The target was the Secretion system C-terminal sorting domain-containing protein from Flavobacteriia.

Target sequence, possibly a single domain: MKKQIITIALLISSLVSFSNTEIKNNYTDNNKKVTVEFKNVKKGHSLTIKDENGTKLYSETISENGNLSKILDVTSLDEGNYVIEMDKDYEIVIKRFQVSPNQVILLSNEEKVIFKPVIRNQENIVMVSKIEFDQEPTQIVIYFENEVIFSETIKNETLLNRVYKLDAEKKGSYKVFVYNQDRKYSNTFKI

Starting minibinder, 64 residues: MPLKMSEEEPRRWKQHFVIDLFIGMLERRWQLSEEEKRKLLEAPDLPEEEFQEVLREVLEKLSQ

Predicted structure:
């Protein structure tokens, strides 16, 4: 397994004024690196780094299957809190780090996993499953030809499992949307 | 199968659908032995109470 070093080239640089202060601490403080690891990533998964406002600072599509270890050089980032997301097939793995004047700290106790819903159809049957450990609501909306034909919001269910039977005589395009934790998922099909 | 929705048939679909998802999710986090995978695949054949216990155990593992 090869370790990759990702240098984040941002326009925001640290404006550090050097005066009569001892130099050795300045050189040490200007090299902020954090190692992040993600298990069982696959080609096509997406790695994103965001600031605390949700602004995307870096994005990469994973090119190899396996366990990933990356060294992130965040020396040029402003002090503050940041989010690293690995968007996988069944889950989104969320890691957080904090940049301070003298160091970068990976906040391992704040790791979070959001399980993605799975939306399947077979003929006029739609199946939706979602695991929700955070007790956040999940909304399901079904469209036929761009008009809403069904909607429900599910709360307080750790394992959501729903089967919807559509009218097999209504031929056309269907869209199923699932909303959870400010994220949107969809499946589109025709009958 | 999708045209006949007796209570037993929908339950079987949900059971197999959930088990397939669980295997996919678990394999992204842990290596499952062939015995563990076989037990999960056969879980829909268990009595309902035992199947629900399998679901609870997997959900507990996934919550970690």
């Amino acid at each position: 397994m090869k370790k990759q070093i990702i240098t984040i080239a941002l326009l925001i640089s640290s404006l550090v004024s050097f005066s009569n202060t001892e130099i050795k601490n300045n050189y040490t403080d200007n090299n902020k690196k954090v190692t992040v690891e993600f298990k069982n990533v696959k080609k096509g998964h997406s790695l994103t780094i965001k600031d605390e406002n949700g602004t995307k600072l870096y994005s990469e599509t994973i090119s190899e299957n396996g366990n990933l270890s990356k060294i992130l050089d965040v020396t040029s980032l402003d002090e503050g809190n940041y989010v690293i997301e690995m968007d996988k097939d069944y889950e989104i793995v969320i890691k957080r780090f904090q940049v301070s004047p003298n160091q970068v700290i990976l906040l391992s106790n704040e790791e979070k996993v959001i399980f993605k819903p799975v939306i399947r159809n077979q003929e006029n049957i739609v199946m939706v499953s979602k695991i929700e450990f955070d007790q956040e609501p999940t909304q399901i909306v079904i469209y036929f030809e761009n008009e809403v034909i069904f909607s429900e919001t599910i709360k307080n269910e750790t394992l959501l499992n729903r089967v919807y039977k559509l009218d097999a005589e209504k031929k056309g395009s269907y869209k199923v949307f699932v909303y959870n934790q400010d994220r949107k998922y969809s499946n589109t099909f025709k009958i | 199968m999708p045209l006949k929705m007796s209570e037993e048939e929908p339950r079987r679909w949900k059971q197999h659908f959930v088990i397939d998802l669980f295997i996919g999710m678990l394999e992204r986090r842990w290596q499952l032995s062939e015995e563990e995978k076989r037990k999960l695949l056969e879980a829909p054949d268990l009595p309902e109470e035992e199947f629900q216990e399998v679901l609870r155990e997997v959900l507990e593992k996934l919550s970690q």

All structures and binding outcomes here were computed predictions, and none came from an assay.

L59F/L62Q left the binder's predicted hold on the target far looser than that of the starting sequence, which remained the template for further changes. In binder helix 3, Leu59 had rested against target Ile131 and Phe133, and Leu62 against Phe115 and Phe133. The variant could not be placed reliably, so damage to this hydrophobic patch was only an inference, and neither change could be singled out.

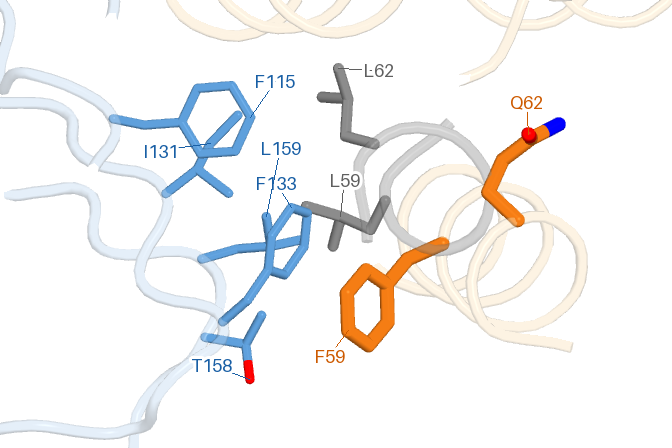
L59F/L62Q near target Phe115, Ile131 and Phe133, with old side chains gray, new ones orange and target residues blue. These views use one predicted model apiece and draw its polar contacts as dashes; the discussion ignores those that don't recur across predictions.

The K14N variant, modelled with the target, appeared a far weaker binder and was dropped. Lys14, in binder helix 1, had lain against target strand residues Asn161 and Val163. Asparagine may have been too short to replace it, but there was no dependable pose to check.

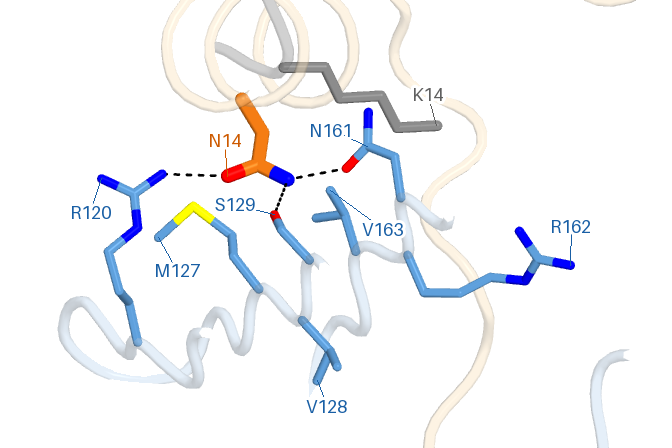
K14N near target Asn161 and Val163.

As a result of R28E, predicted affinity increased, and this design became the template. Arg28 in binder helix 1 had formed a salt bridge with target Asp89 but sat near the positive Lys42. Glu28 hydrogen-bonded to the target backbone at Asp89, Tyr90 and Glu91. Carboxylates accept such bonds well, which probably outweighed the nearby negative charges.

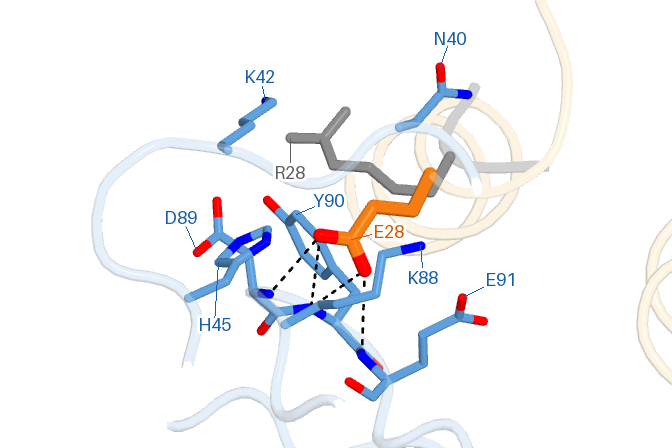
R28E with target Lys42, Asp89, Tyr90 and Glu91.

With F17L/R29L, the modelled interaction was undermined, and the template stood. In binder helix 1, Leu17 kept target Arg120 and Met127 but lost Val118 and Ser129. Leu29 touched target Glu91 and Phe115 but could not make arginine's salt bridge to Glu91. Either loss could have mattered.

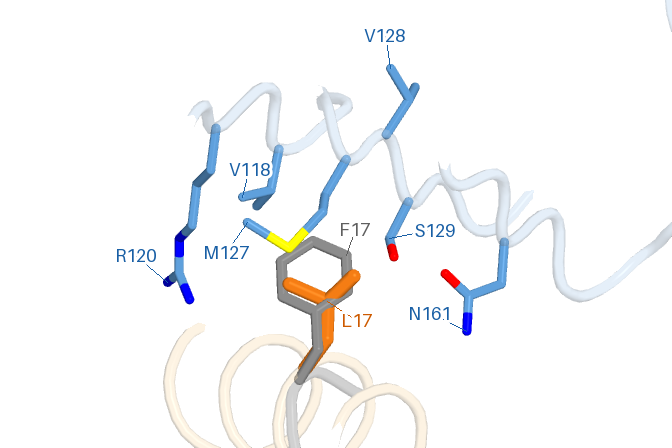
F17L with target Val118, Arg120, Met127 and Ser129.

When introduced into the template, L59M had no clear effect on predicted binding and was not kept. Methionine preserved leucine's contacts with target Ile131 and Phe133 and also reached Thr158 and Leu159, apparently to little benefit.

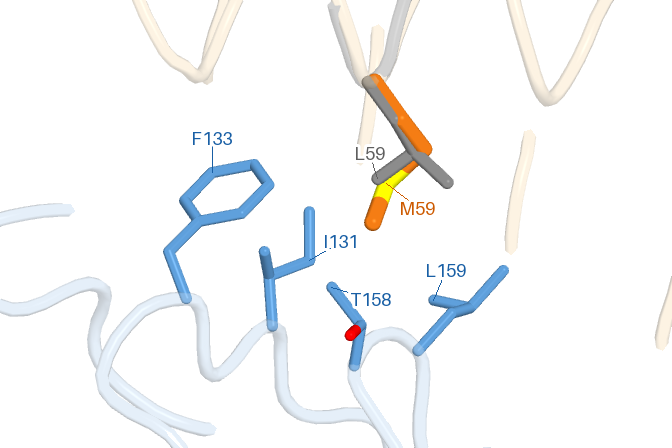
L59M with target Ile131, Phe133, Thr158 and Leu159.

For L62Y/S63L, the prediction was strongly unfavorable, and both changes were discarded. Binder Tyr62 found no stable partner where leucine had met target Phe115 and Phe133, while Leu63 touched Phe133 as serine had. Binder Leu59 also lost target Ile131. The bulkier side chains may have unseated the end of helix 3.

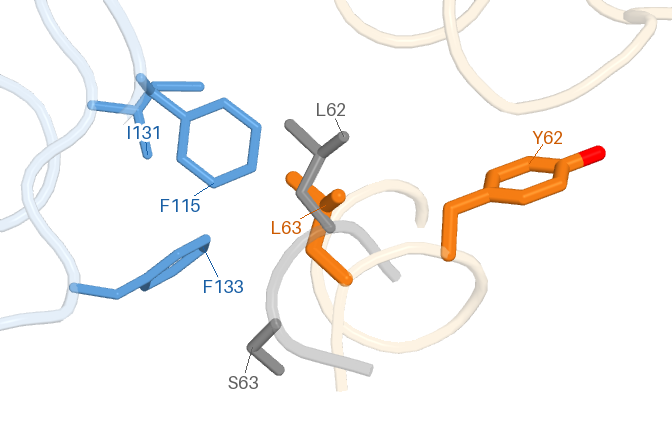
L62Y/S63L near target Phe115, Ile131 and Phe133, with the old binder laid onto the new pose.

M5L/E28V made the computed hold much looser, so the template stayed. In the binder's N-terminal loop, Leu5 traded target Ile125 for Lys165 and gained a backbone hydrogen bond with Val163. Binder Val28 still touched target Lys88 but lacked the hydrogen bonds to the backbone of Asp89, Tyr90 and Glu91. Removing the carboxylate seemed the likelier cause, although this design did not isolate it.

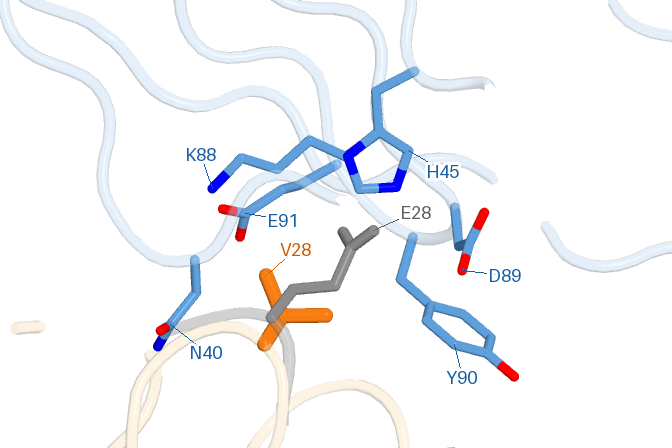
E28V with target Lys88, Asp89, Tyr90 and Glu91.

The L21M variant looked like a stronger binder in the modelled complex and became the template. Leu21, in binder helix 1, had touched target Tyr90 and Val118. Methionine gave up Tyr90, kept Val118 and added Ser129 and Ile131, suggesting that a longer, unbranched side chain fitted the target's strands better.

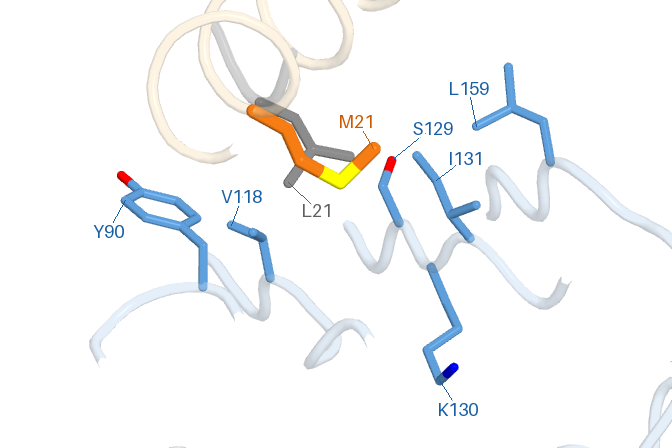
L21M with target Tyr90, Val118, Ser129 and Ile131.

Following V18R/M25L, expected affinity decreased, and the pair was set aside. Both helix 1 positions kept their target partners: Leu159 and Asn161 for residue 18, and Tyr90, Phe115 and Ile131 for residue 25. Apart from small shifts in the binder's N-terminal loop, the contacts offered no explanation.

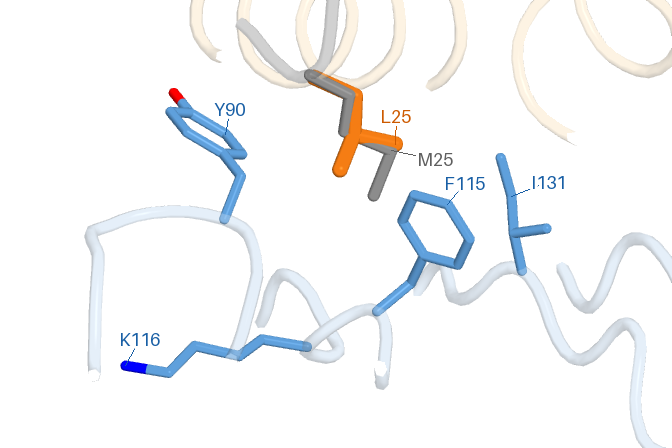
M25L with target Tyr90, Phe115 and Ile131.

F17H left the predicted interaction essentially undisturbed and was not adopted. Histidine held target Arg120 and Met127 but lost Val118, Val128 and Ser129. Binder Leu17 had kept the same two partners, which hinted that the earlier F17L/R29L penalty owed more to the missing salt bridge.

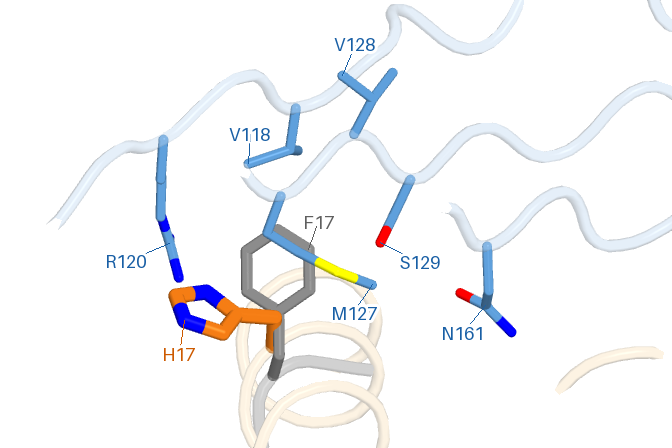
F17H with target Val118, Arg120, Met127 and Ser129.

Introducing M1Y/M5L made little difference to computed binding, and the template was retained. Binder residue 1 had no stable contact before or after, and Leu5 only grazed target Lys165 where methionine had lain against Tyr164 and Lys165. This tolerance pointed further toward E28V as the costly half of M5L/E28V.

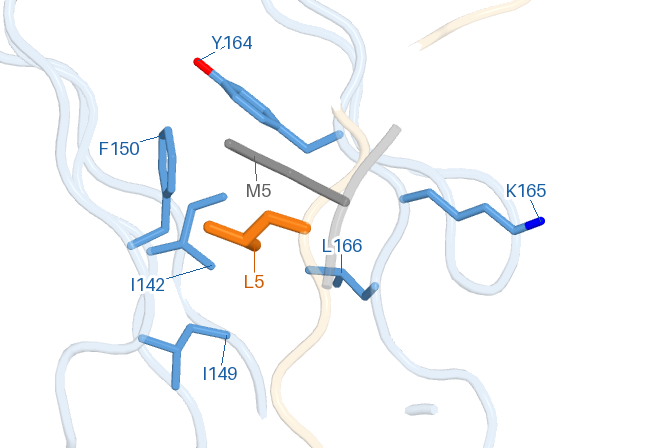
M5L near target Tyr164 and Lys165.

S6Y was predicted to be neutral and was not carried forward. Ser6, in the same binder loop, had lacked a steady partner. Tyrosine merely brushed target Val163, Tyr164 and Lys165, while binder Met5 lost its contact with Lys165, so the larger ring probably buried little extra surface.

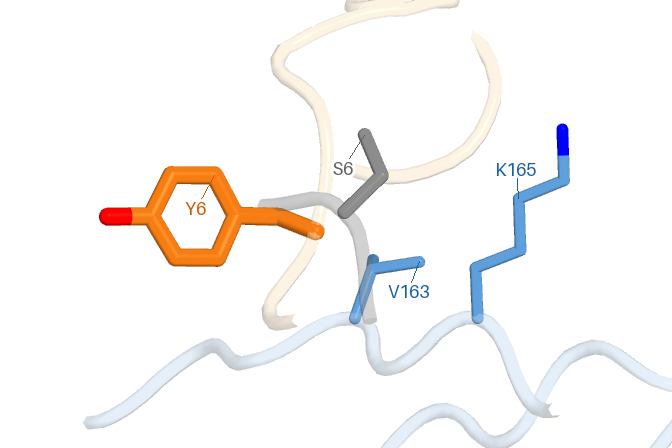
S6Y near target Val163 and Lys165.

L59R left the modelled hold about as it was, and the template kept leucine. Arginine lost target Phe133 but stayed against Ile131, perhaps using the aliphatic part of its side chain as a substitute for leucine.

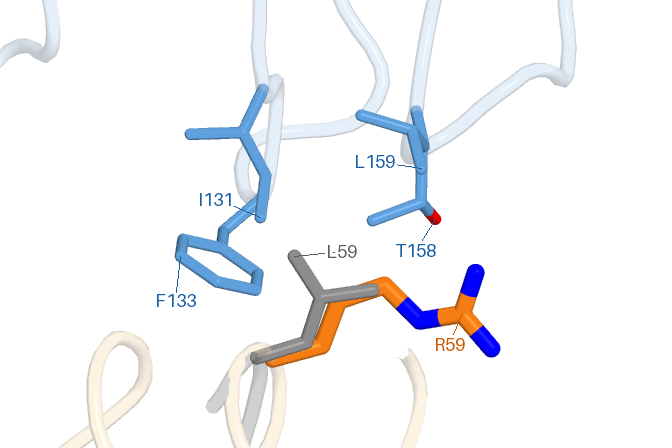
L59R with target Ile131 and Phe133.

Modelled in the complex, the L59H variant seemed a weaker binder and was dropped. Histidine kept target Phe133 and gained Thr158 but lost Ile131. Leucine, methionine and arginine had all reached Ile131, so that contact appeared to be the more important one for this position.

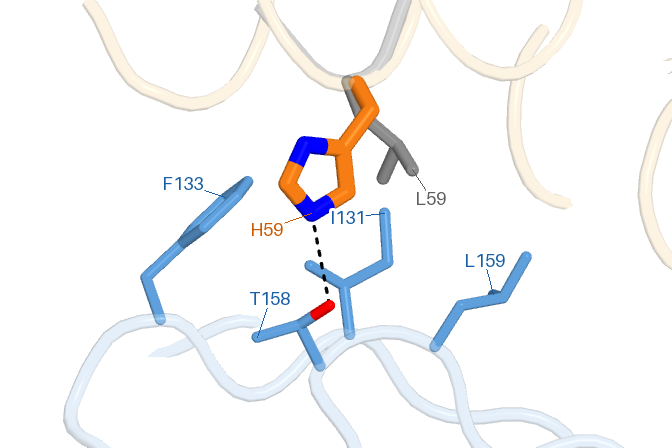
L59H with target Ile131, Phe133 and Thr158.

As a result of W13I/M25T, computed affinity rose, giving a new template. In binder helix 1, residue 13 moved from target Ile125 to Met127, and residue 25 kept Phe115 while losing Tyr90 and Ile131. Elsewhere, binder Met21 gained target Lys130, and binder Leu59 gained Thr158 and Leu159. The smaller side chains may have let the helices settle closer, though neither change was tested alone.

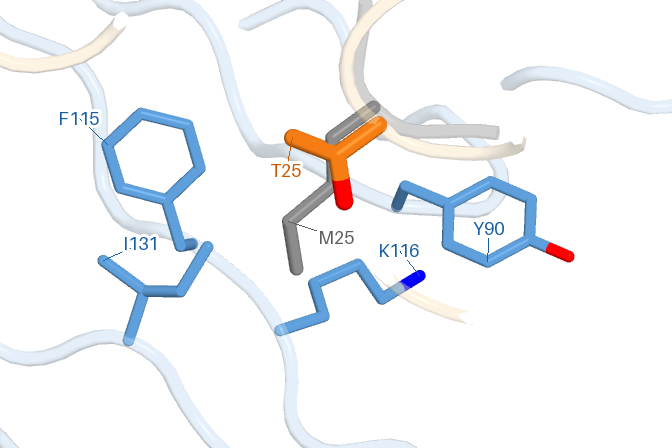
M25T with target Tyr90, Phe115 and Ile131.

With P10E/W30G, the predicted interaction was reinforced, and both changes joined the template. Glu10 in binder helix 1 only skimmed target Val163, which proline had packed against, and binder loop residue 30 stayed marginal to target Asn40. These contacts did not explain the gain, but a rearranged N-terminus may have contributed. Binder Met1 gained a backbone hydrogen bond with target Ile149 and binder Pro2 shifted onto target Tyr164, although binder Lys4 lost a salt bridge to target Glu152.

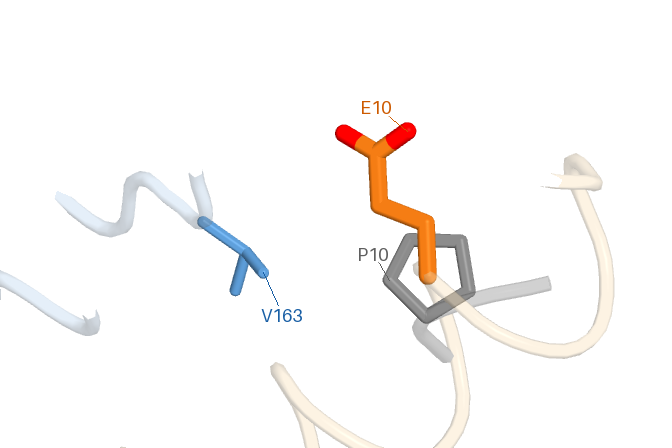
P10E beside target Val163.

Placed in this template, L3M had no appreciable effect on expected binding and was not kept. The binder loop residue stopped packing against target Lys165 but retained its backbone hydrogen bond there, along with contacts to Leu166 and Asp167. Such backbone pairing can survive a side-chain swap, which may explain the tolerance.

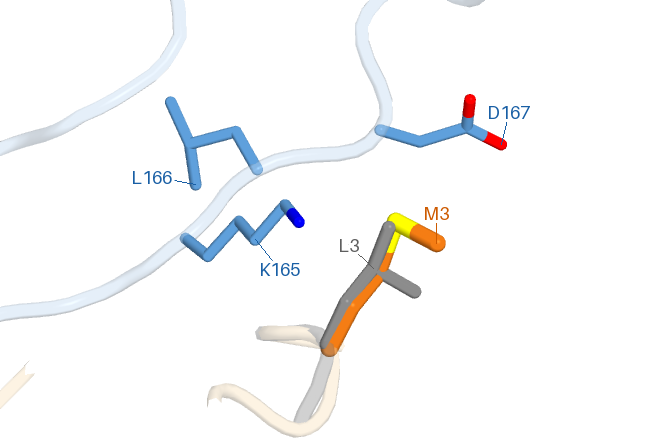
L3M with target Lys165, Leu166 and Asp167.

The best design overall carried P10E/W13I/L21M/M25T/R28E/W30G. It was predicted to bind far better than the starting sequence, with a confidently modelled interface.

Final sequence: MPLKMSEEEERRIKQHFVIDMFIGTLEERGQLSEEEKRKLLEAPDLPEEEFQEVLREVLEKLSQ

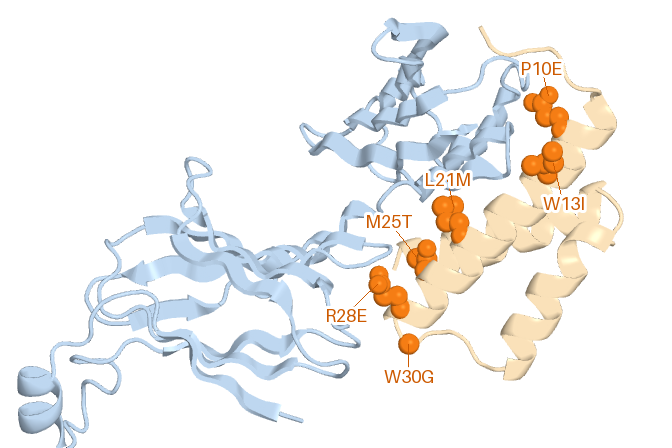
The final complex, with the target pale blue, the binder pale orange and side chains that differ from the start as orange spheres.

The predictions favored a binder that laid helix 1 across the target's strands. The clearest preferences were glutamate at binder position 28, bonding to the target backbone from Asp89 to Glu91, and methionine at 21, reaching target Val118, Ser129 and Ile131. They also favored keeping binder Lys14 against target Asn161 and Val163, and probably binder Arg29 for its salt bridge to target Glu91. Position 17 accepted phenylalanine or histidine. Binder Ile13 with Thr25, and Glu10 with Gly30, were supported only as pairs.

In binder helix 3, the predictions favored a residue at 59 that reached target Ile131, and leucine at 62 against target Phe115 and Phe133. The binder's N-terminal loop made backbone hydrogen bonds and tolerated several side-chain changes. The single changes to avoid were K14N and L59H. The disfavored pairs were F17L/R29L, V18R/M25L and, most strongly, those that replaced binder Leu62 or put valine in place of Glu28.